Editing a minibinder against a Lactobacillaceae restriction endonuclease

The starting design was a 90-residue helical minibinder, modelled against a restriction endonuclease from Lactobacillaceae, or possibly one domain of it.

Target sequence: MIKQLTIGATYSNAEVAEAFGVSTQGGMRKSNANNCLVLISKESANLYPDKWDGEVLNYSGMGQQGDQRLDYSQNRALAQSRDTDLTVYLMINKEPNRYVNYGEVELVQDPYMMFDGHRNVAIFPIQPLVKKAKD

Starting design: QDDDRDQDDDRDQDDDRDQDDDRARLQALYDRPIFRAFNFHNTDPKIYLMKVPRYFNRYRQYYAQGDYEVAAVYLFNYFVLRALLMLLLQ

The predicted pose of the binder on its target:
């Protein structure tokens, strides 16, 4: 059973794992039991430089070496998420052990491959369901 | 592996038909301000049948927690998804 964390609040890695039933490792953490996928985006990442374009986060896929693939592992789960009942969540990792809950997200455009100057990476345009607008 | 998920070929002829009309209608709904939070990509009503009760349950959970702005977003999207489902089932 997924615990609904407060949107905009900060949690430890262990709290994220407990709430969603996912591991504490990796950037794309799937729970088959809860049918959910938790995306971790490091705010200052060098390996997977996710980029905001307005309210859409262009999330980079998994795969450490060579070209990434849309049909592999959690990349496939996210790429197919609009055709299944998978629930996708986003956590922004601000610092070690500090994850800000952005809540449920949805893929808002088809994923695509992009050459990053070194290899082809998978890009998943995702958007949080709940905006965190504040004056 | 497959092919075009990406999207449709561009070729279309524009003659069609029910599939093209449904996609255009969904796109118009997506372009309205209240629907911009997500993209209605799939016209299979089974996906929305799964999402409708889930969004209502999320509304109830956030309302019970006192997160009324979040609860309102889920309730609003529940009605949007329910309306879309009814349109797709006609």
């Amino acid at each position: 059973m997924i615990k609904q964390l407060t949107i905009g609040a900060t949690y430890s890695n262990a709290e994220v794992a407990e709430a969603f039933g996912v591991s504490t490792q990796g950037g794309m953490r799937k729970s088959n039991a809860n049918n959910c996928l938790v995306l971790i985006s490091k705010e200052s990442a060098n390996l997977y430089p996710d980029k905001w374009d307005g309210e859409v986060l262009n999330y980079s896929g998994m795969g450490q070496q060579g070209d990434q693939r849309l049909d592999y592992s959690q990349n496939r789960a996210l790429a197919q998420s609009r055709d299944t009942d998978l629930t996708v969540y986003l956590m922004i990792n601000k610092e070690p052990n500090r994850y800000v809950n952005y809540g449920e997200v949805e893929l808002v455009q088809d994923p695509y491959m992009m050459f990053d100057g070194h290899r082809n990476v998978a890009i998943f345009p995702i958007q949080p369901l709940v905006k965190k607008a504040k004056d | 592996q497959d092919d075009d998920r990406d999207q449709d070929d561009d070729r279309d002829q524009d003659d069609d038909r029910d599939q093209d009309d449904d996609r255009a209608r969904l796109q118009a709904l997506y372009d309205r301000p209240i629907f911009r939070a997500f993209n209605f990509h799939n016209t299979d009503p089974k996906i929305y049948l799964m999402k409708v009760p889930r969004y209502f349950n999320r509304y109830r959970q956030y309302y019970a927690q006192g997160d009324y702005e979040v609860a309102a977003v889920y309730l609003f999207n529940y009605f949007v998804l329910r309306a879309l489902l009814m349109l797709l089932l006609q």

The binder's third helix did much of the work, with Arg54, Tyr55, Arg58 and Tyr62 hydrogen bonding to a polar target surface that included Gln4, Thr87, Tyr89, Glu104 and Glu106. To one side, binder His41, Asn42, Ile47 and Met50 met the target's Arg82 to Asp85 stretch. The fourth helix covered a hydrophobic patch formed by target Ile7, Leu129 and Val130.

All structures and binding effects here came from prediction, not laboratory measurement. Each round edited the best design so far, called the incumbent, and was judged against it.

1. Making Y62V/N77V in this binder sent predicted binding sharply down. Binder Tyr62 had hydrogen bonded to target Gln4 and the Leu5 backbone, while binder Asn77 only grazed target Leu129. Valine has neither tyrosine's reach nor its hydroxyl, a plausible cost, but the variant could not be placed reliably and either edit may have been responsible.

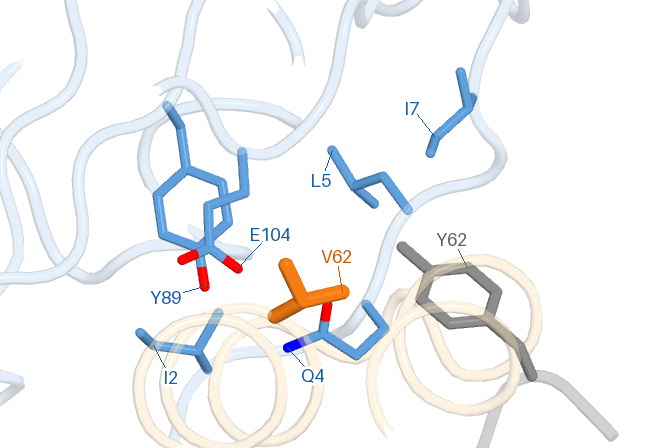
Y62V overlaid on the earlier pose near target Gln4, Leu5 and Tyr89, with the old side chain gray, the new one orange and target residues blue. Dashes in these pictures mark polar contacts in a single prediction; only those that persist from model to model count as bonds in the text.

2. The Q7G/V70L variant was predicted to bind the target worse. Binder Gln7, in a loop, had no lasting contact, whereas Val70 in the fourth helix rested against target Ile7 and Val130. The larger leucine may have fitted that patch poorly, though no trustworthy pose emerged to confirm it.

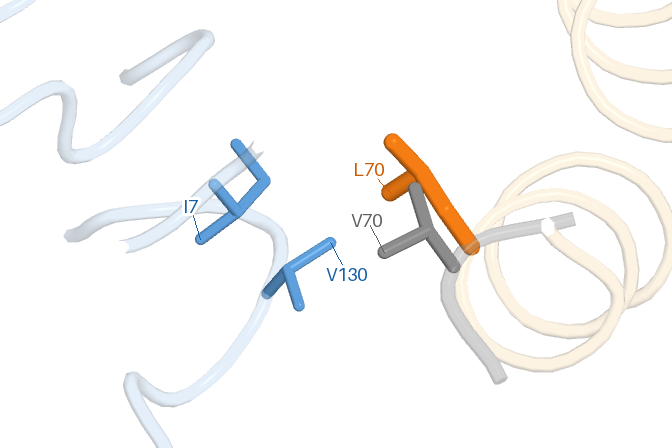
V70L beside target Ile7 and Val130.

3. Introduced into the binder, Q61R/Q65L compromised the computed affinity. Both glutamines sat in the third helix by target Gln4, with binder Gln61 against it and Gln65 just within reach. The variant's placement was uncertain, but neutral amides may suit this polar spot better than a charge and a hydrocarbon.

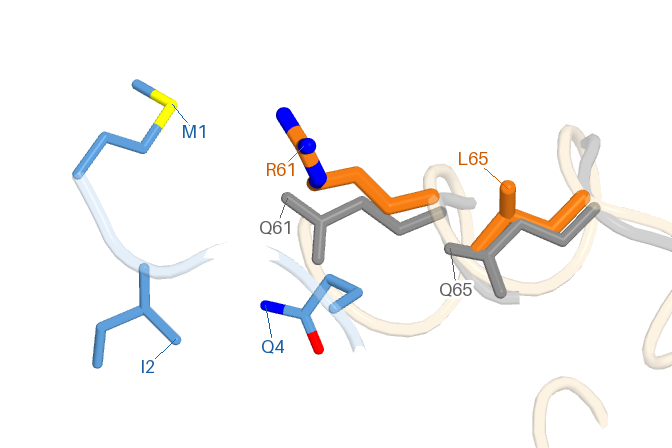
Q61R/Q65L with target Met1, Ile2 and Gln4.

4. The modelled interface for Y74E/N77L was likely far worse than the incumbent's. Binder Tyr74 had hydrogen bonded to target Glu104 and leaned on Leu129, which binder Asn77 also brushed. No dependable pose remained. Glutamate would remove the aromatic packing and put a negative charge near target Glu104, although the leucine may have contributed too.

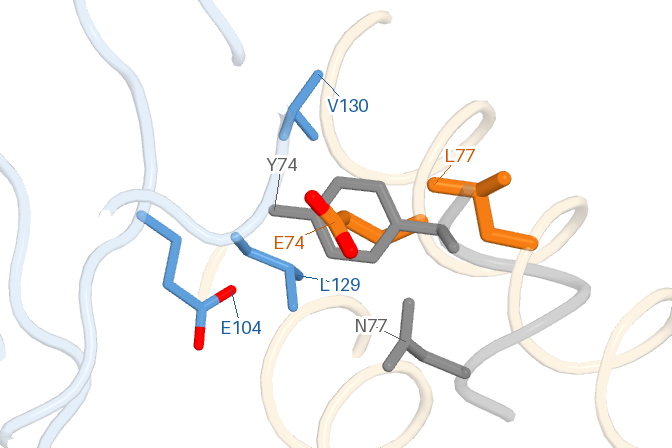
Y74E/N77L overlaid on the earlier pose, with target Glu104, Leu129 and Val130.

5. When K51S/Y55F was applied, expected binding fell steeply. In the third helix, Tyr55 had hydrogen bonded to target Glu104 and Glu106 while lying against Leu129, and binder Lys51 had just reached target Glu106. Removing both a hydroxyl and a positive charge probably left this acidic surface short of partners, though the variant's own contacts could not be established.

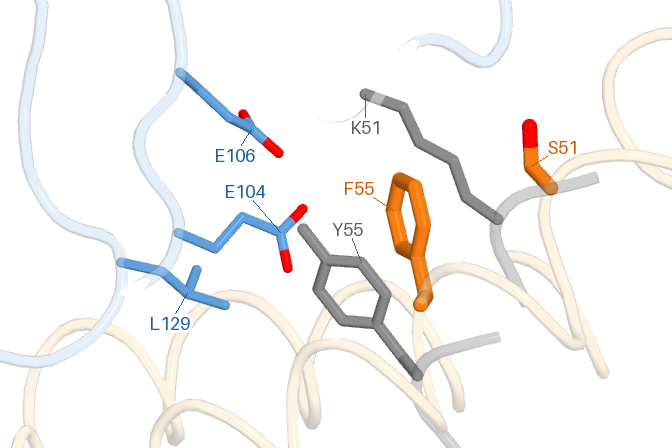
K51S/Y55F overlaid on the earlier pose, with target Glu104, Glu106 and Leu129.

6. Think of H41R/V70I as a predicted downgrade to binding. His41, in the binder's second helix, had rested on target Arg82, where another arginine could be repelled. Isoleucine, like leucine earlier, added bulk where binder Val70 met target Ile7 and Val130. Without a reliable pose, both explanations stayed tentative.

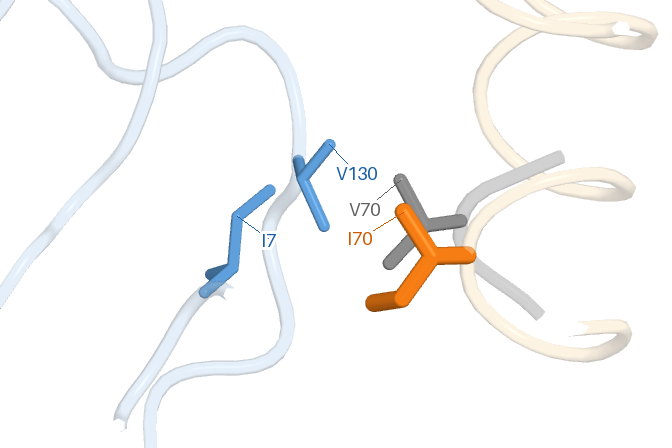
V70I next to target Ile7 and Val130.

7. Making F40H/V73A sent predicted binding sharply up. Binder position 40 had no persistent contact before or after. Binder Val73 had touched target Leu129 and Val130, and alanine kept only the latter. The pose shifted, bringing binder Pro33 onto target Gln127 and Leu129, and binder Ile34 onto that same leucine, at the cost of some hydrogen bonds, including that from binder Tyr55 to target Glu104. The smaller alanine may have let the helices resettle, but neither edit was tested alone. This variant became the incumbent.

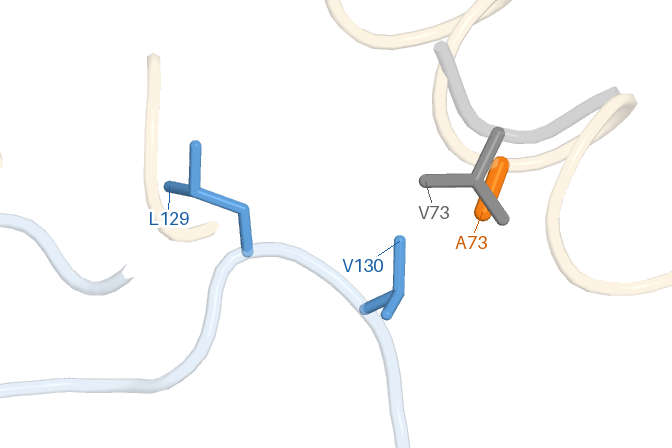
V73A with target Leu129 and Val130.

8. The I34Y/H41I variant bound far worse in the prediction. Binder Ile34 had nestled against target Leu129, while binder His41 lay against target Arg82 and hydrogen bonded to Asp83. Neither replacement held a contact, and the binder adopted a different pose. Tyrosine may have been too bulky, and an isoleucine side chain cannot supply histidine's hydrogen bond.

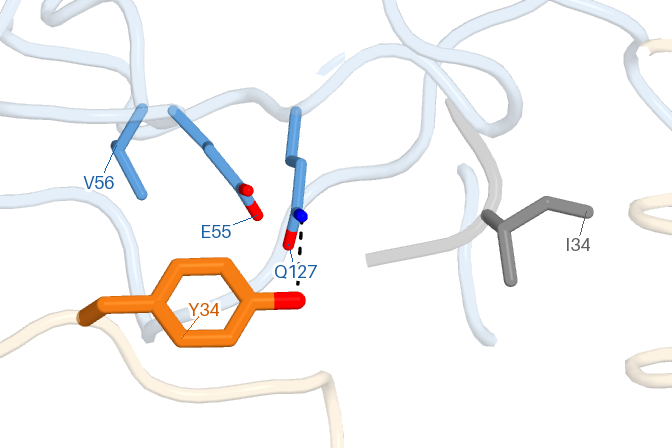
I34Y, with the old binder overlaid on the new pose, near target Glu55, Val56 and Gln127.

9. Introducing A37G/Y62F severely compromised the modelled affinity. Binder Ala37 had touched target Val108 and used its backbone to hydrogen bond to target Arg82, and glycine did neither. Binder Phe62 rested on target Gln4 but lacked tyrosine's bond to the target's Leu5 backbone. The binder slid, gaining salt bridges elsewhere while its Pro33 and Ile34 lost their packing. A helix loosened by glycine or the missing hydroxyl could explain the drop.

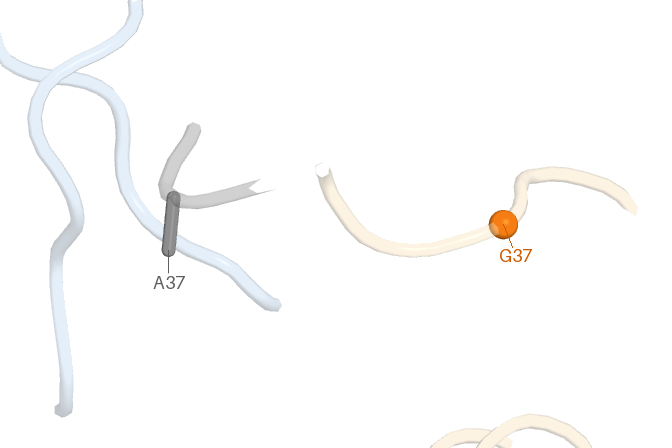
A37G, with the old binder overlaid on the new pose and no target residue close enough to draw.

10. The computed interface for N42V/R54K was likely better than the incumbent's. Binder Arg54 had formed a salt bridge with target Asp85 and lain against Thr87, whereas lysine paired with target Glu104. Binder loop position 42 merely traded a glancing contact with target Asp83 for one with Arg82. As the pose adjusted, binder Gln61 gained a hydrogen bond to target Gln4, and binder Lys51 lost its salt bridge to target Glu106. The new charge pairing may have helped, and both edits were carried forward.

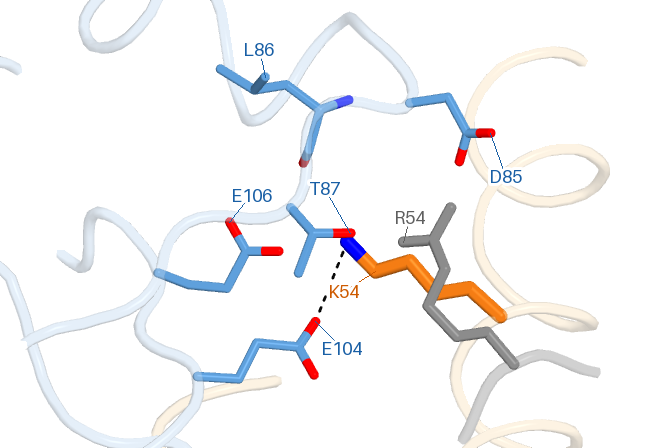
R54K among target Asp85, Thr87, Glu104 and Glu106.

11. With L29T/N77F applied, predicted binding dropped a long way. Binder Leu29, in the first helix, had no regular target partner, and binder Asn77 only skimmed target Leu129 and Val130. Phenylalanine might seem suited to that hydrophobic pair, yet the variant found no convincing pose. The ring may have lacked room, or threonine may have disturbed the binder's fold.

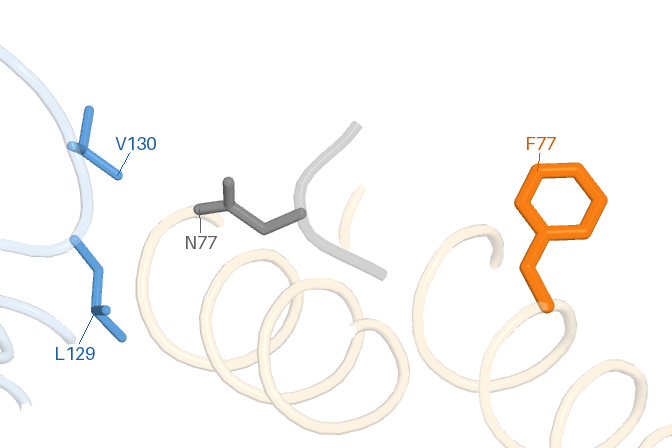
N77F overlaid on the earlier pose beside target Leu129 and Val130.

12. D67H/N77F amounted to a large downgrade in expected binding. Binder Asp67 sat in a loop without a stable target contact, and again the complex was too uncertain to read. Phe77 was common to this round and the previous one, which suggested, without proving, that a large ring fitted badly beside target Leu129 and Val130.

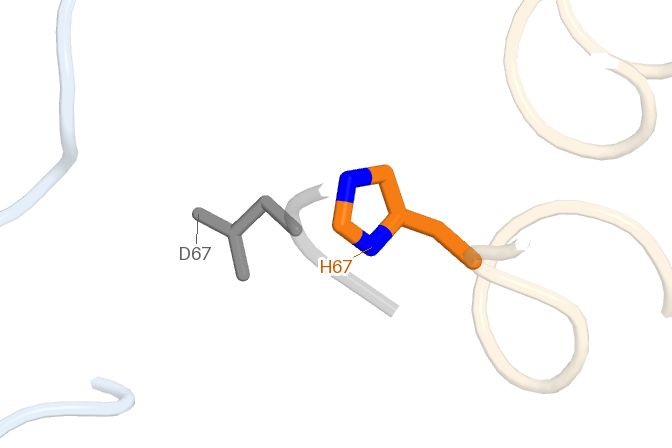
D67H overlaid on the earlier pose, with no target residue near enough to show.

13. Making K51R/R58T lowered predicted binding. Binder Arg51 kept lysine's hydrogen bonds to the backbone of target Ser81 and Thr84 and added a salt bridge to Glu106. Binder Arg58, however, had bonded to target Thr87 and Tyr89 and paired with Glu104, while threonine only grazed target Gln4. The pose also shifted. Losing the long arginine's network probably outweighed the gains.

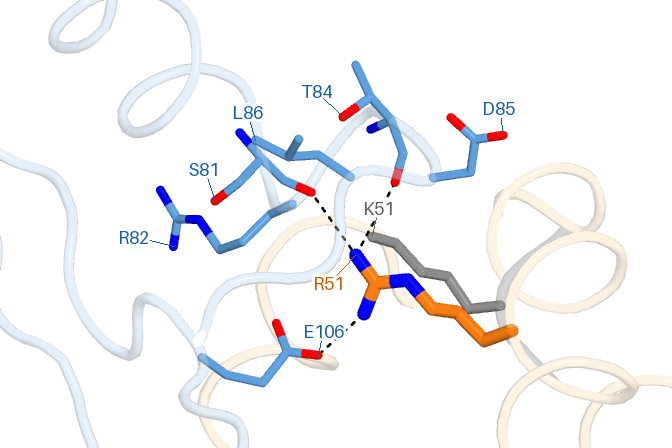
K51R with target Ser81, Arg82, Thr84 and Glu106.

14. The L29T/M50K variant was modelled as binding far worse. Binder Met50 had lain across target Thr84 and Asp85, but in a changed pose lysine touched only Asp85, without forming a salt bridge. Binder position 29 still made no firm contact. Methionine's nonpolar surface may suit this target loop better, though an indirect effect of L29T was also possible.

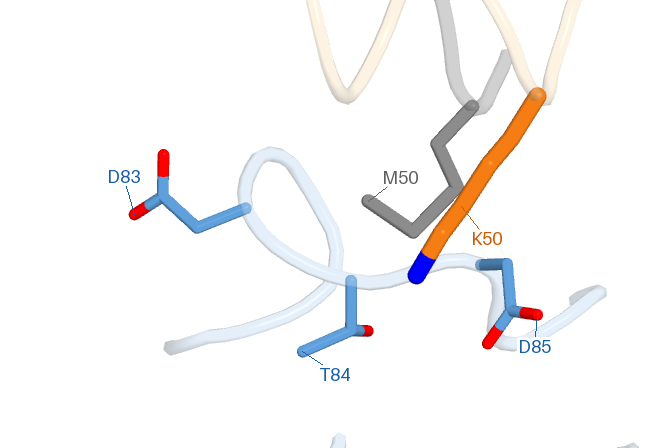
M50K beside target Asp83, Thr84 and Asp85.

15. Introduced together, D6A/K54M greatly weakened the computed affinity. Binder loop position 6 had no consistent contact in either form. Methionine at binder position 54 gave up the salt bridge to target Glu104 and rested on Asp85 in a different pose. Since methionine is roughly lysine's size but neutral, the lost charge was a likely cause.

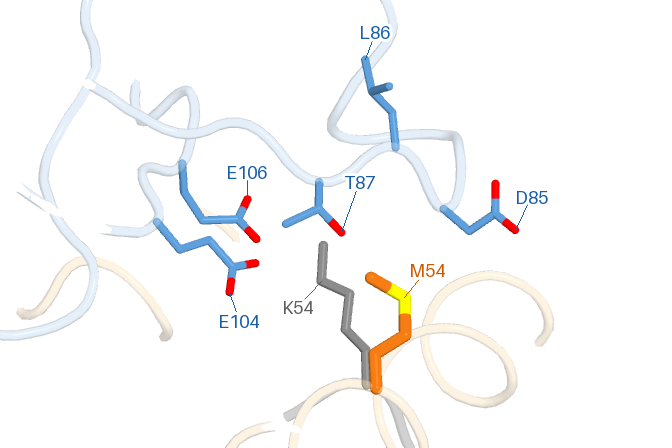
K54M with target Asp85, Thr87 and Glu104.

16. The predicted interface for L29T/I47V looked far worse than the incumbent's. Valine at binder position 47 still touched target Asp83, as isoleucine had, but the binder sat differently, with its Thr29 brushing target Ala133 and Lys134. These contacts did not explain the loss. Every variant containing L29T had fared badly, although always with a second edit.

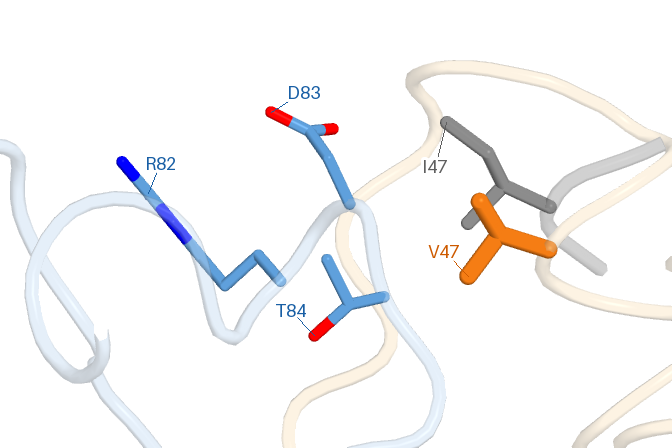
I47V near target Arg82, Asp83 and Thr84.

17. When R5Q/K54R was applied, modelled binding went down. Binder position 5 had no settled contact either way. The restored Arg54 hydrogen bonded to the backbone of target Asp85 and leaned on Thr87 instead of pairing with Glu104, and binder Gln61 lost its bond to target Gln4. This partial reversal of round 10 suggested that the placement of the charge mattered as well as its sign.

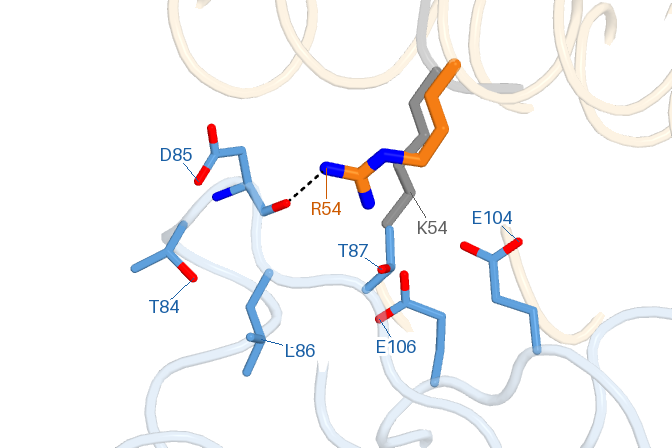
K54R among target Asp85, Thr87 and Glu104.

18. Think of Q7W/I47R as a major downgrade to predicted binding. Binder Trp7, like the glutamine before it, found no lasting partner. Binder Arg47 turned isoleucine's packing against target Asp83 into a salt bridge, but also pressed close to the positive target Arg82. The pose moved, and binder Ala37 and Phe38 lost their hold on that arginine. Repulsion may have cost more than the new bridge returned.

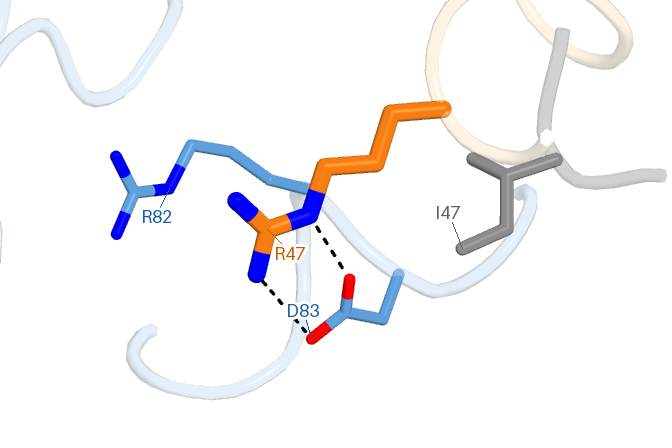
I47R beside target Arg82 and Asp83.

19. Making A37N/V70I cut expected binding drastically. Binder Ala37 had sat against target Glu106 with a backbone hydrogen bond to target Arg82, whereas asparagine scarcely reached target Leu129. Binder Ile70 retained target Ile7 and Val130 and added Lys132, but the pose shifted and binder Pro33 and Arg36 lost their packing. Extra bulk at either site may have displaced the second helix.

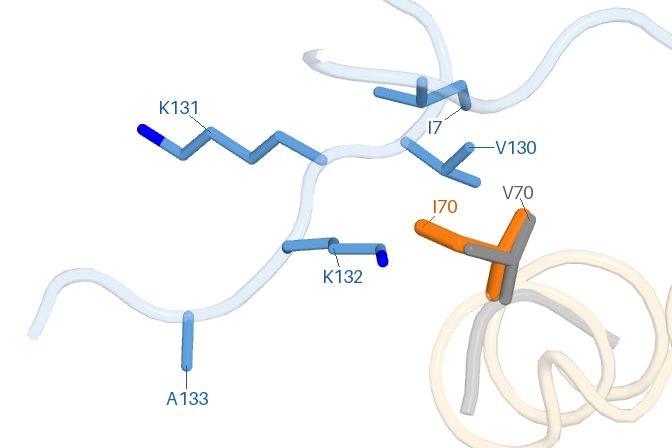
V70I with target Ile7, Val130 and Lys132.

The best design overall came from round 10. It carried F40H/N42V/R54K/V73A, had a confidently modelled interface and was predicted to bind far better than the start.

Final design: QDDDRDQDDDRDQDDDRDQDDDRARLQALYDRPIFRAFNHHVTDPKIYLMKVPKYFNRYRQYYAQGDYEVAAAYLFNYFVLRALLMLLLQ

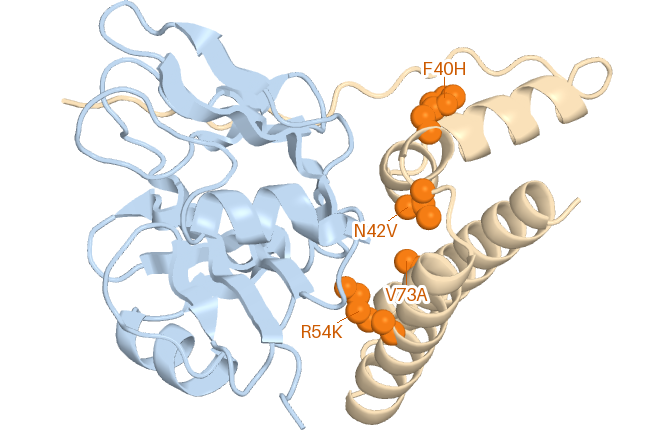
The final complex, with the target pale blue, the binder pale orange and side chains that differ from the start as orange spheres.

Against this target, the predictions favored a polar center built around its Glu104 and Glu106. On the binder, that meant lysine at 54 and arginine at 58 for salt bridges to target Glu104, with tyrosines at 55 and 74 combining hydrogen bonds and packing. Binder Gln61, Tyr62 and Gln65 surrounded target Gln4, while binder His41, Ile47, Met50 and Lys51 held the target's Ser81 to Asp85 stretch with a mix of hydrogen bonds and nonpolar surface.

Over the target's Ile7, Leu129 and Val130, the favored design used compact nonpolar side chains: binder Pro33, Ile34, Val70 and Ala73. Binder Ala37 and Phe38 tied the second helix to target Arg82 and Glu106.

Because edits came in pairs, the lessons for single positions remain inferences. The predictions argued against enlarging binder Val70, making Asn77 hydrophobic, replacing Ala37 or the interface tyrosines, removing the charge at 54 or 58, and putting threonine at 29. They also disfavored arginine at binder positions 41 and 47, close to the target's own Arg82.